# Design review: a minibinder against NrdI

The target was protein NrdI from Lactococcus lactis subsp. cremoris.

Target sequence: MKLAYFSVTGQTRRFVSKTDLPNVEITPDDDLEMDEPFLLITPSYAEESPTVSKSIDVMDSVFDFMAYNDNYKHCRGIIGTGNRNFAGIYIFTAKEVSAKYQIPLLYDFEFNGTPADVAAVEKLAAQLDQGAKVTFKNPL

Starting binder sequence: GEEELKEIVDDIRLYYRFNGDYLILEKKIKSAREFLYKMYEQEGEDVEENLRILNEKVDKLEKELQ

In silico complex, binder last:
């Protein structure tokens, strides 16, 4: 299972570097075609509002990637990164992508992930490679 | 390490720039300390030394933002 990831401050990139999984970085300047199954890993930079919360414009690269050449059709799951102390906007961008494309949100972690987070994502990838059904369990 | 802690502080700075709210800054700093404790404990690293380095970088960040 391949990881497609976006990273703004290096946190997500560092997480992915700790895994033994094949991966590619999503960048704002390149149109990246995904013609094989993948997991999306995305941070969440979002603004909370009394009426509507929204991802900020730096996250446009994730939405552009998912739409490009219907890449979303090859996505088997979403992994969100964020900070649990932000409560109502925790992993908001990952939740938005999940809802937009009806793709399961499978895991979440903070910052660049602990060794337990790395092991969990590697296990998840192996289960998906075996054709196992994986459903989102609320890890919070 | 030093580069990992810099990346965490850069993430705190980014959130503050987008929101400009001191409460956001406090939440991020609290989250970073909690994460470093969990992460370095699992890795067998010196948690207190890494937290000390984080606190130094956070202090510098707070001065930069004033």
């Amino acid at each position: 299972m391949k990881l497609a990831y976006f990273s703004v401050t290096g946190q997500t990139r560092r997480f992915v570097s700790k895994t033994d999984l094949p991966n590619v970085e999503i960048t704002p300047d390149d149109d990246l075609e995904m013609d094989e199954p993948f997991l999306l890993i995305t941070p969440s930079y979002a603004e909370e509002s009394p009426t509507v919360s929204k991802s900020i414009d730096v996250m446009d690269s994730v939405f552009d990637f998912m739409a490009y050449n219907d890449n979303y059709k090859h996505c088997r799951g979403i992994i969100g990164t964020g900070n649990r102390n932000f409560a109502g906007i925790y992993i908001f961008t990952a939740k938005e992508v999940s809802a937009k494309y009806q793709i399961p949100l499978l895991y979440d972690f903070e910052f660049n992930g602990t060794p337990a987070d790395v092991a969990a994502v590697e296990k998840l990838a192996a289960q998906l490679d075996q054709g196992a059904k994986v459903t989102f369990k609320n890890p919070l | 390490g030093e580069e990992e802690l810099k990346e965490i502080v850069d993430d705190i700075r980014l959130y503050y720039r987008f929101n400009g709210d001191y409460l956001i800054l406090e939440k991020k700093i609290k989250s970073a300390r909690e994460f470093l404790y969990k992460m370095y404990e699992q890795e067998g690293e010196d948690v207190e030394e890494n937290l000390r380095i984080l606190n130094e970088k956070v202090d510098k960040l707070e001065k930069e933002l004033q």

All structures and binding outcomes described here were computed predictions, not measurements.

## Helix 1 at target T9 and R14

The first variant combined E7→H and D11→Q in binder helix 1 with K28→H in helix 2, and was predicted to be tolerated, without a gain. Binder H7 lay against target R14 but lost the glutamate's salt bridge, while binder Q11 kept a hydrogen bond to target T9 and lost the one to Y45. Position 28 left target N83 and F86 for F111. The pose shifted, and binder E3 and E4 paired with target R14, perhaps compensating. The starting design was retained.

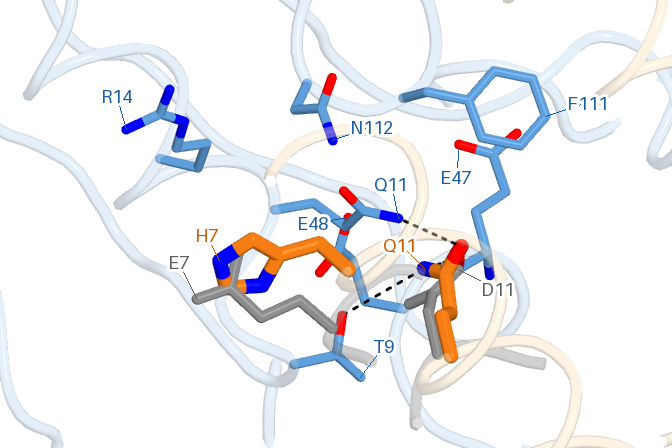
Binder D11→Q and E7→H near target T9, Q11 and R14, with old side chains gray, new ones orange and target residues blue. Dashes in these pictures mark polar contacts in a single prediction; some don't hold up in repeat predictions, and the text doesn't count them.

## Helix 2 along target F111 to T114

F35→H, alone in helix 2, was predicted to stabilize the complex and gave the best design so far. The phenylalanine had stretched along target E110 to T114. Histidine kept the contacts with target F111 and G113 and added a hydrogen bond to N112. This partly polar loop may prefer a side chain capable of hydrogen bonding, although that particular bond came and went in later models.

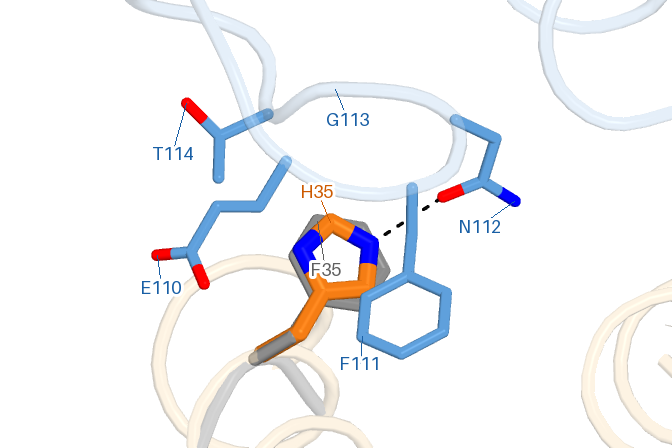
Binder F35→H beside target E110 through T114.

Adding F18→I in helix 1 with K28→T and M39→Q in helix 2 brought a predicted gain, and all three were carried forward. Binder I18 reached target Y45 and E47 as well as I56, the phenylalanine's partner. Binder Q39 stayed on target T114 and hydrogen-bonded to N112, which methionine had not done. The short T28 gave up lysine's hold on target N83 and F86, while binder N19 gained bonds to the target backbone at A46 and E48. No single mutation could be credited.

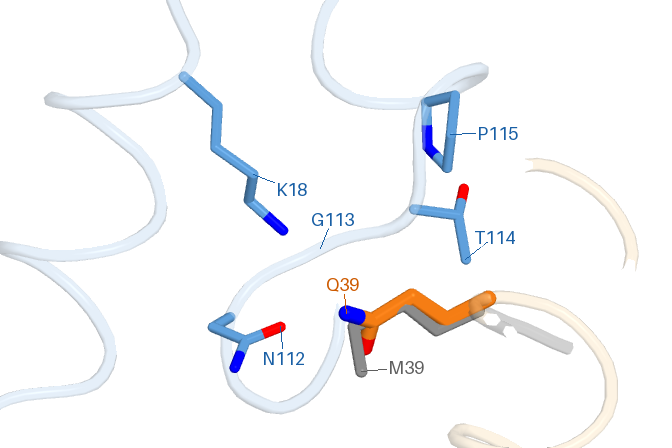
Binder M39→Q near target N112 and T114.

D10→S and L14→A in helix 1, together with the reversion Q39→M, left predicted binding about level, so none was kept. Position 10 only grazed target T9 either way. Alanine surrendered most of leucine's packing against target T9 and Y45, and methionine lost the bond to target N112. Either these contacts mattered little or new ones, including a salt bridge from binder E4 to target K18, offset them.

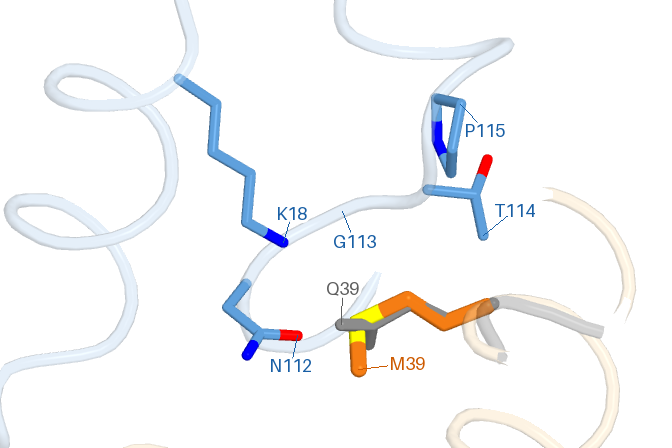
Binder Q39→M near target K18, N112 and T114.

## Around target N83, F86 and F111

The next variant carried I24→D, T28→Y and Q39→M in helix 2 and K57→E in helix 3. It was predicted to be neutral and was set aside. Aspartate lost isoleucine's nonpolar contact with target F86, but binder Y28 lay against target F86 and F111 and hydrogen-bonded to N83, plausibly an even trade. Binder M39 again lacked the bond to target N112, and position 57 stayed off the interface.

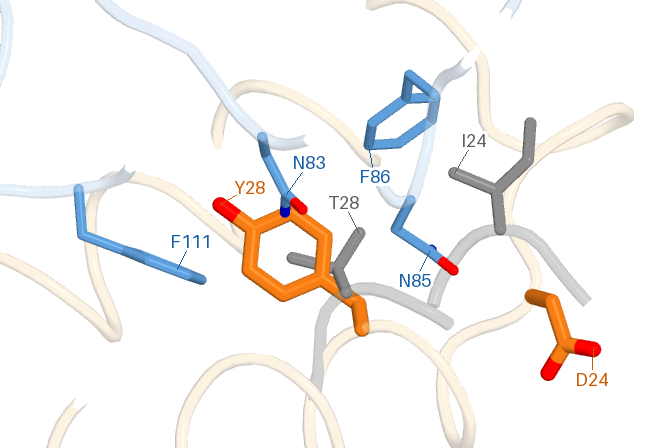
Binder T28→Y and I24→D among target N83, N85, F86 and F111.

Y15→D in helix 1, with I24→N, T28→F and Q39→F in helix 2, was predicted to destabilize the complex severely and was discarded. The binder could not be placed reliably, so its new contacts were unknown. Binder Y15 had rested against target Y45, N83 and F86, and binder I24 against F86 too. Putting short polar groups at both positions may have deprived those target rings of packing, though the two new phenylalanines could also have contributed.

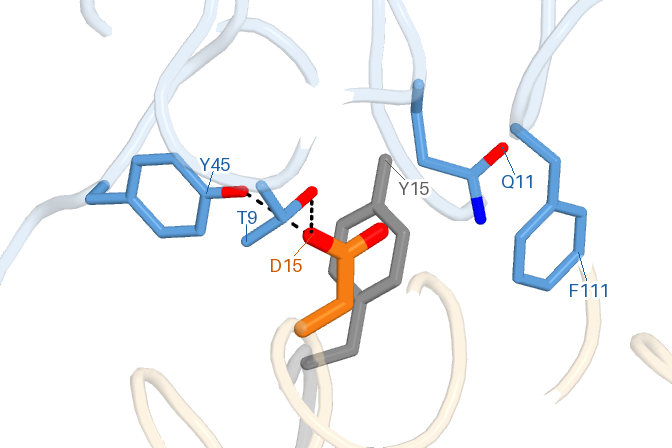
Binder Y15→D, with the old binder overlaid on the new pose, and target T9, Q11, Y45 and F111.

Four helix 2 mutations, I24→Y, K27→H, A32→V and H35→E, produced no clear predicted change. Binder Y24 packed against target N85 and F86 and bonded to their backbone, whereas H27 lost the bond that position had made to target N85. Valine, like alanine, met target F111. Binder E35 exchanged histidine's packing on target F111 and G113 for a like charge near E110, which may have cancelled any benefit at position 24. The best design so far stood.

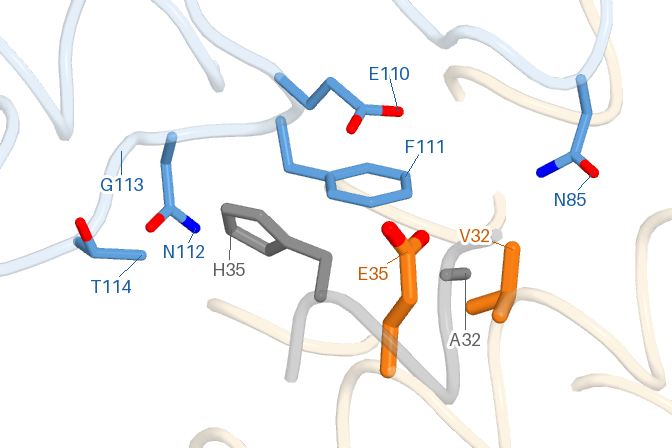
Binder H35→E and A32→V near target E110, F111 and G113.

## Helix 1 from target Y45 to R14, and helix 2 at N85

Y15→Q, paired with D21→N in the binder loop after helix 1, was predicted to be advantageous, and both were adopted. Glutamine preserved tyrosine's contacts with target Y45 and F86 and added a hydrogen bond to the backbone of S44. Position 15 therefore did not need a ring, and a side chain long enough to pack, with a polar tip, seemed to suit it. Binder T28 also gained a bond to target N83. Position 21 made no lasting contact, but its contribution was not tested separately.

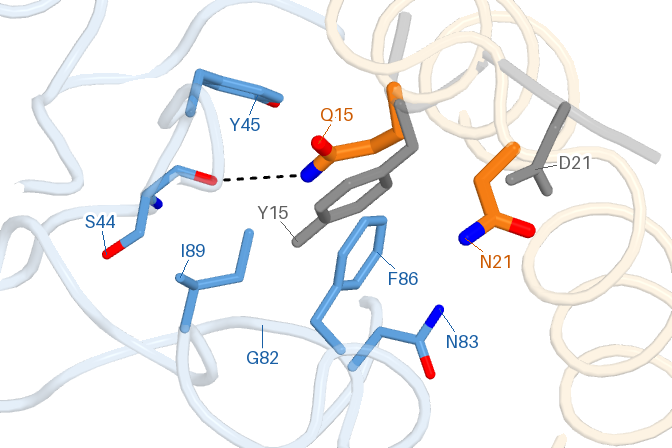
Binder Y15→Q and D21→N, with target S44, Y45, N83 and F86.

Combining E4→W in helix 1 with I24→S and K27→S in helix 2 gave a large predicted loss, and the variant was dropped. Tryptophan still touched target R14 but lacked glutamate's negative charge and its hydrogen bond to target N112. Binder S24 no longer covered target F86, although S27 still bonded to target N85. Since position 24 had already left F86 in a tolerated variant, suspicion fell partly on position 4, but that earlier variant had binder Y28 to cover the ring.

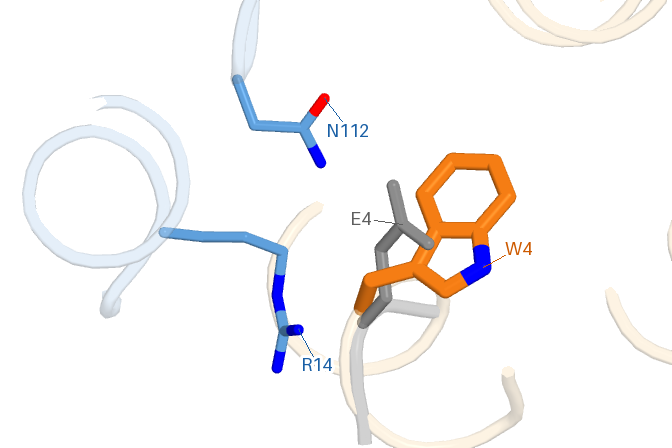
Binder E4→W beside target R14 and N112.

D10→N and N19→H in helix 1, I24→L in helix 2 and K57→M in helix 3 were together predicted to stabilize the complex, making this the best design so far. Binder H19 kept asparagine's bond to the backbone of target A46, lost the one to E48 and reached F86. Leucine at 24 extended isoleucine's contact from target F86 to N85 as well. Binder N10 only brushed target T9 and M57 had no steady partner, so fuller enclosure of target F86 was a plausible explanation.

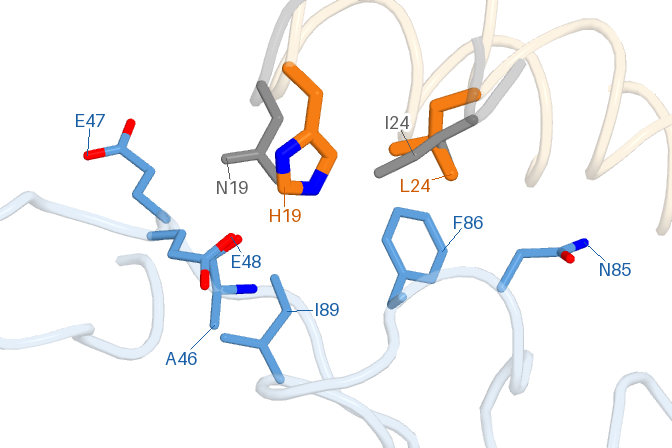
Binder N19→H and I24→L near target A46, E48, N85 and F86.

## Target F111 and the binder's periphery

I8→Y in helix 1 and T28→H in helix 2 were predicted to be tolerated but offered no advantage, and neither was kept. Position 8 moved from target Q11 to F111, and histidine replaced threonine's hydrogen bond to target N83 with packing against N83, F86 and F111. Meanwhile binder D11 lost its bonds to target T9 and Q11, so the added ring contacts may have come at the expense of polar ones.

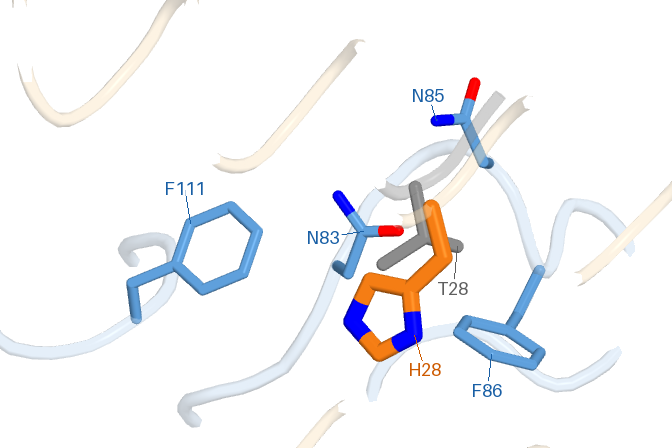
Binder T28→H among target N83, N85, F86 and F111.

G1→N, at the binder's N terminus, made essentially no predicted difference, and glycine stayed. Glycine had no steady contact and asparagine merely skimmed target R14, as might be expected at a flexible chain end.

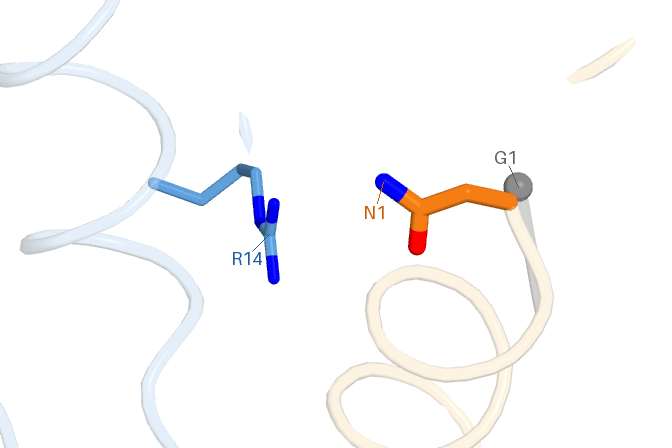
Binder G1→N near target R14.

R17→K in helix 1, with E26→K and K30→N in helix 2, yielded a predicted gain, and the set was carried forward. None of these positions held a target contact before or after, so direct contacts did not explain the result. Binder H35 gained a hydrogen bond to the backbone of target G113, and binder Q39 regained one to target N112, but both bonds had also appeared in the neutral G1→N variant.

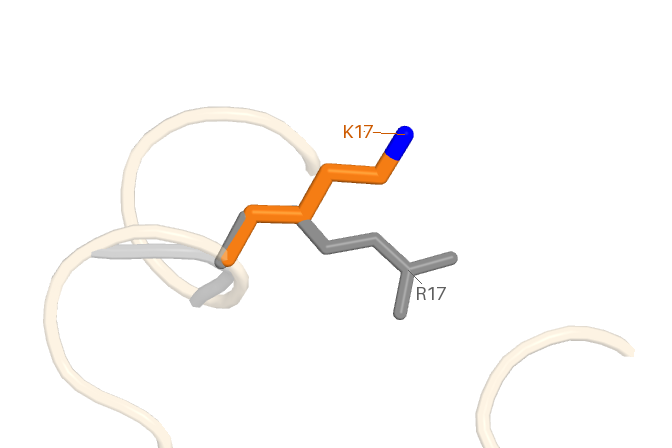
Binder R17→K, with no target residue near enough to be shown.

## Target T9, K18 and N112

A variant with D11→E in helix 1 and L25→A, Q39→L and E41→K in helix 2 was predicted to be neutral and was not adopted. The longer glutamate kept aspartate's hydrogen bonds to target T9 and Y45 but not to Q11, suggesting that either acid could serve. Binder L39 lost the bond to target N112 and sat only loosely by that loop. Positions 25 and 41 remained out of steady contact.

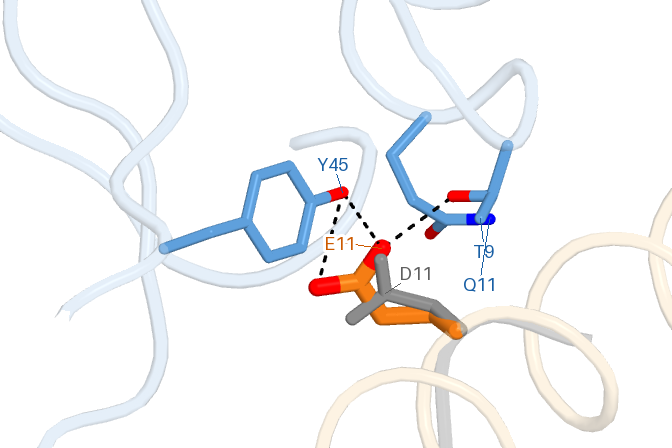
Binder D11→E beside target T9, Q11 and Y45.

E4→Q and I8→L in helix 1, with Q39→Y in helix 2, were predicted to be strongly damaging and were rejected. Binder Q4 lost glutamate's salt bridge to target K18 and its hydrogen bond to N112, and position 8 switched from target Q11 to F111. Tyrosine at 39 also abandoned target N112, bonding to K18 and spreading over G113 to P115, while binder E43 lost its own salt bridge to K18. Losing these polar links together may have outweighed the added packing.

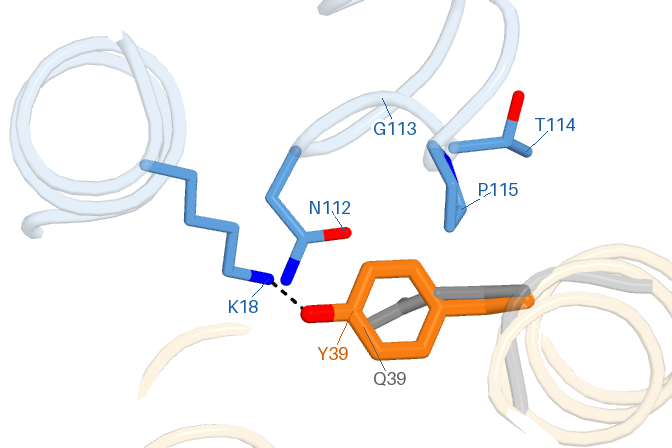
Binder Q39→Y near target K18 and N112 through P115.

## The whole interface

The overall best design was the one completed by R17→K, E26→K and K30→N, a large predicted gain over the start. It also carried D10→N, Y15→Q, F18→I, N19→H, D21→N, I24→L, K28→T, F35→H, M39→Q and K57→M, and its interface was modelled with confidence.

Final binder sequence: GEEELKEIVNDIRLQYKIHGNYLLLKKTINSAREHLYKQYEQEGEDVEENLRILNEMVDKLEKELQ

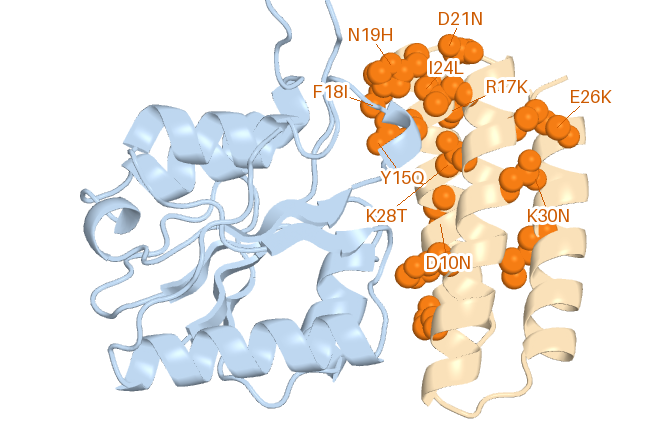
The final complex, with the target pale blue, the binder pale orange and side chains that differ from the start as orange spheres.

## What NrdI wants from a binder

The predictions favored acidic side chains facing the target's basic and polar residues. Binder E4 and E43 paired with target K18, E7 paired with target R14, and D11 hydrogen-bonded to target T9, Q11 and Y45.

Around target Y45 and F86, they favored medium-sized side chains able to pack against a ring: aliphatic at binder L14, I18 and L24, and polar at Q15 and H19. Small binder residues T28, S31 and A32 lay against target F111, the two hydroxyl-bearing ones bonding to target N83 and N85, though histidine and tyrosine were also tolerated at 28.

Along target N112 to A116, they favored neutral hydrogen-bonding side chains at binder H35, Q39 and Q42. Histidine at 35 had the most direct support, as the only gain traced to a single mutation, while position 39 also accepted methionine or leucine.

The cautions all came from combined mutations and were therefore less certain. The predictions disfavored variants that replaced binder E4, put an aromatic ring at 39, put aspartate at 15, or placed a small polar residue at 24 without other cover for target F86.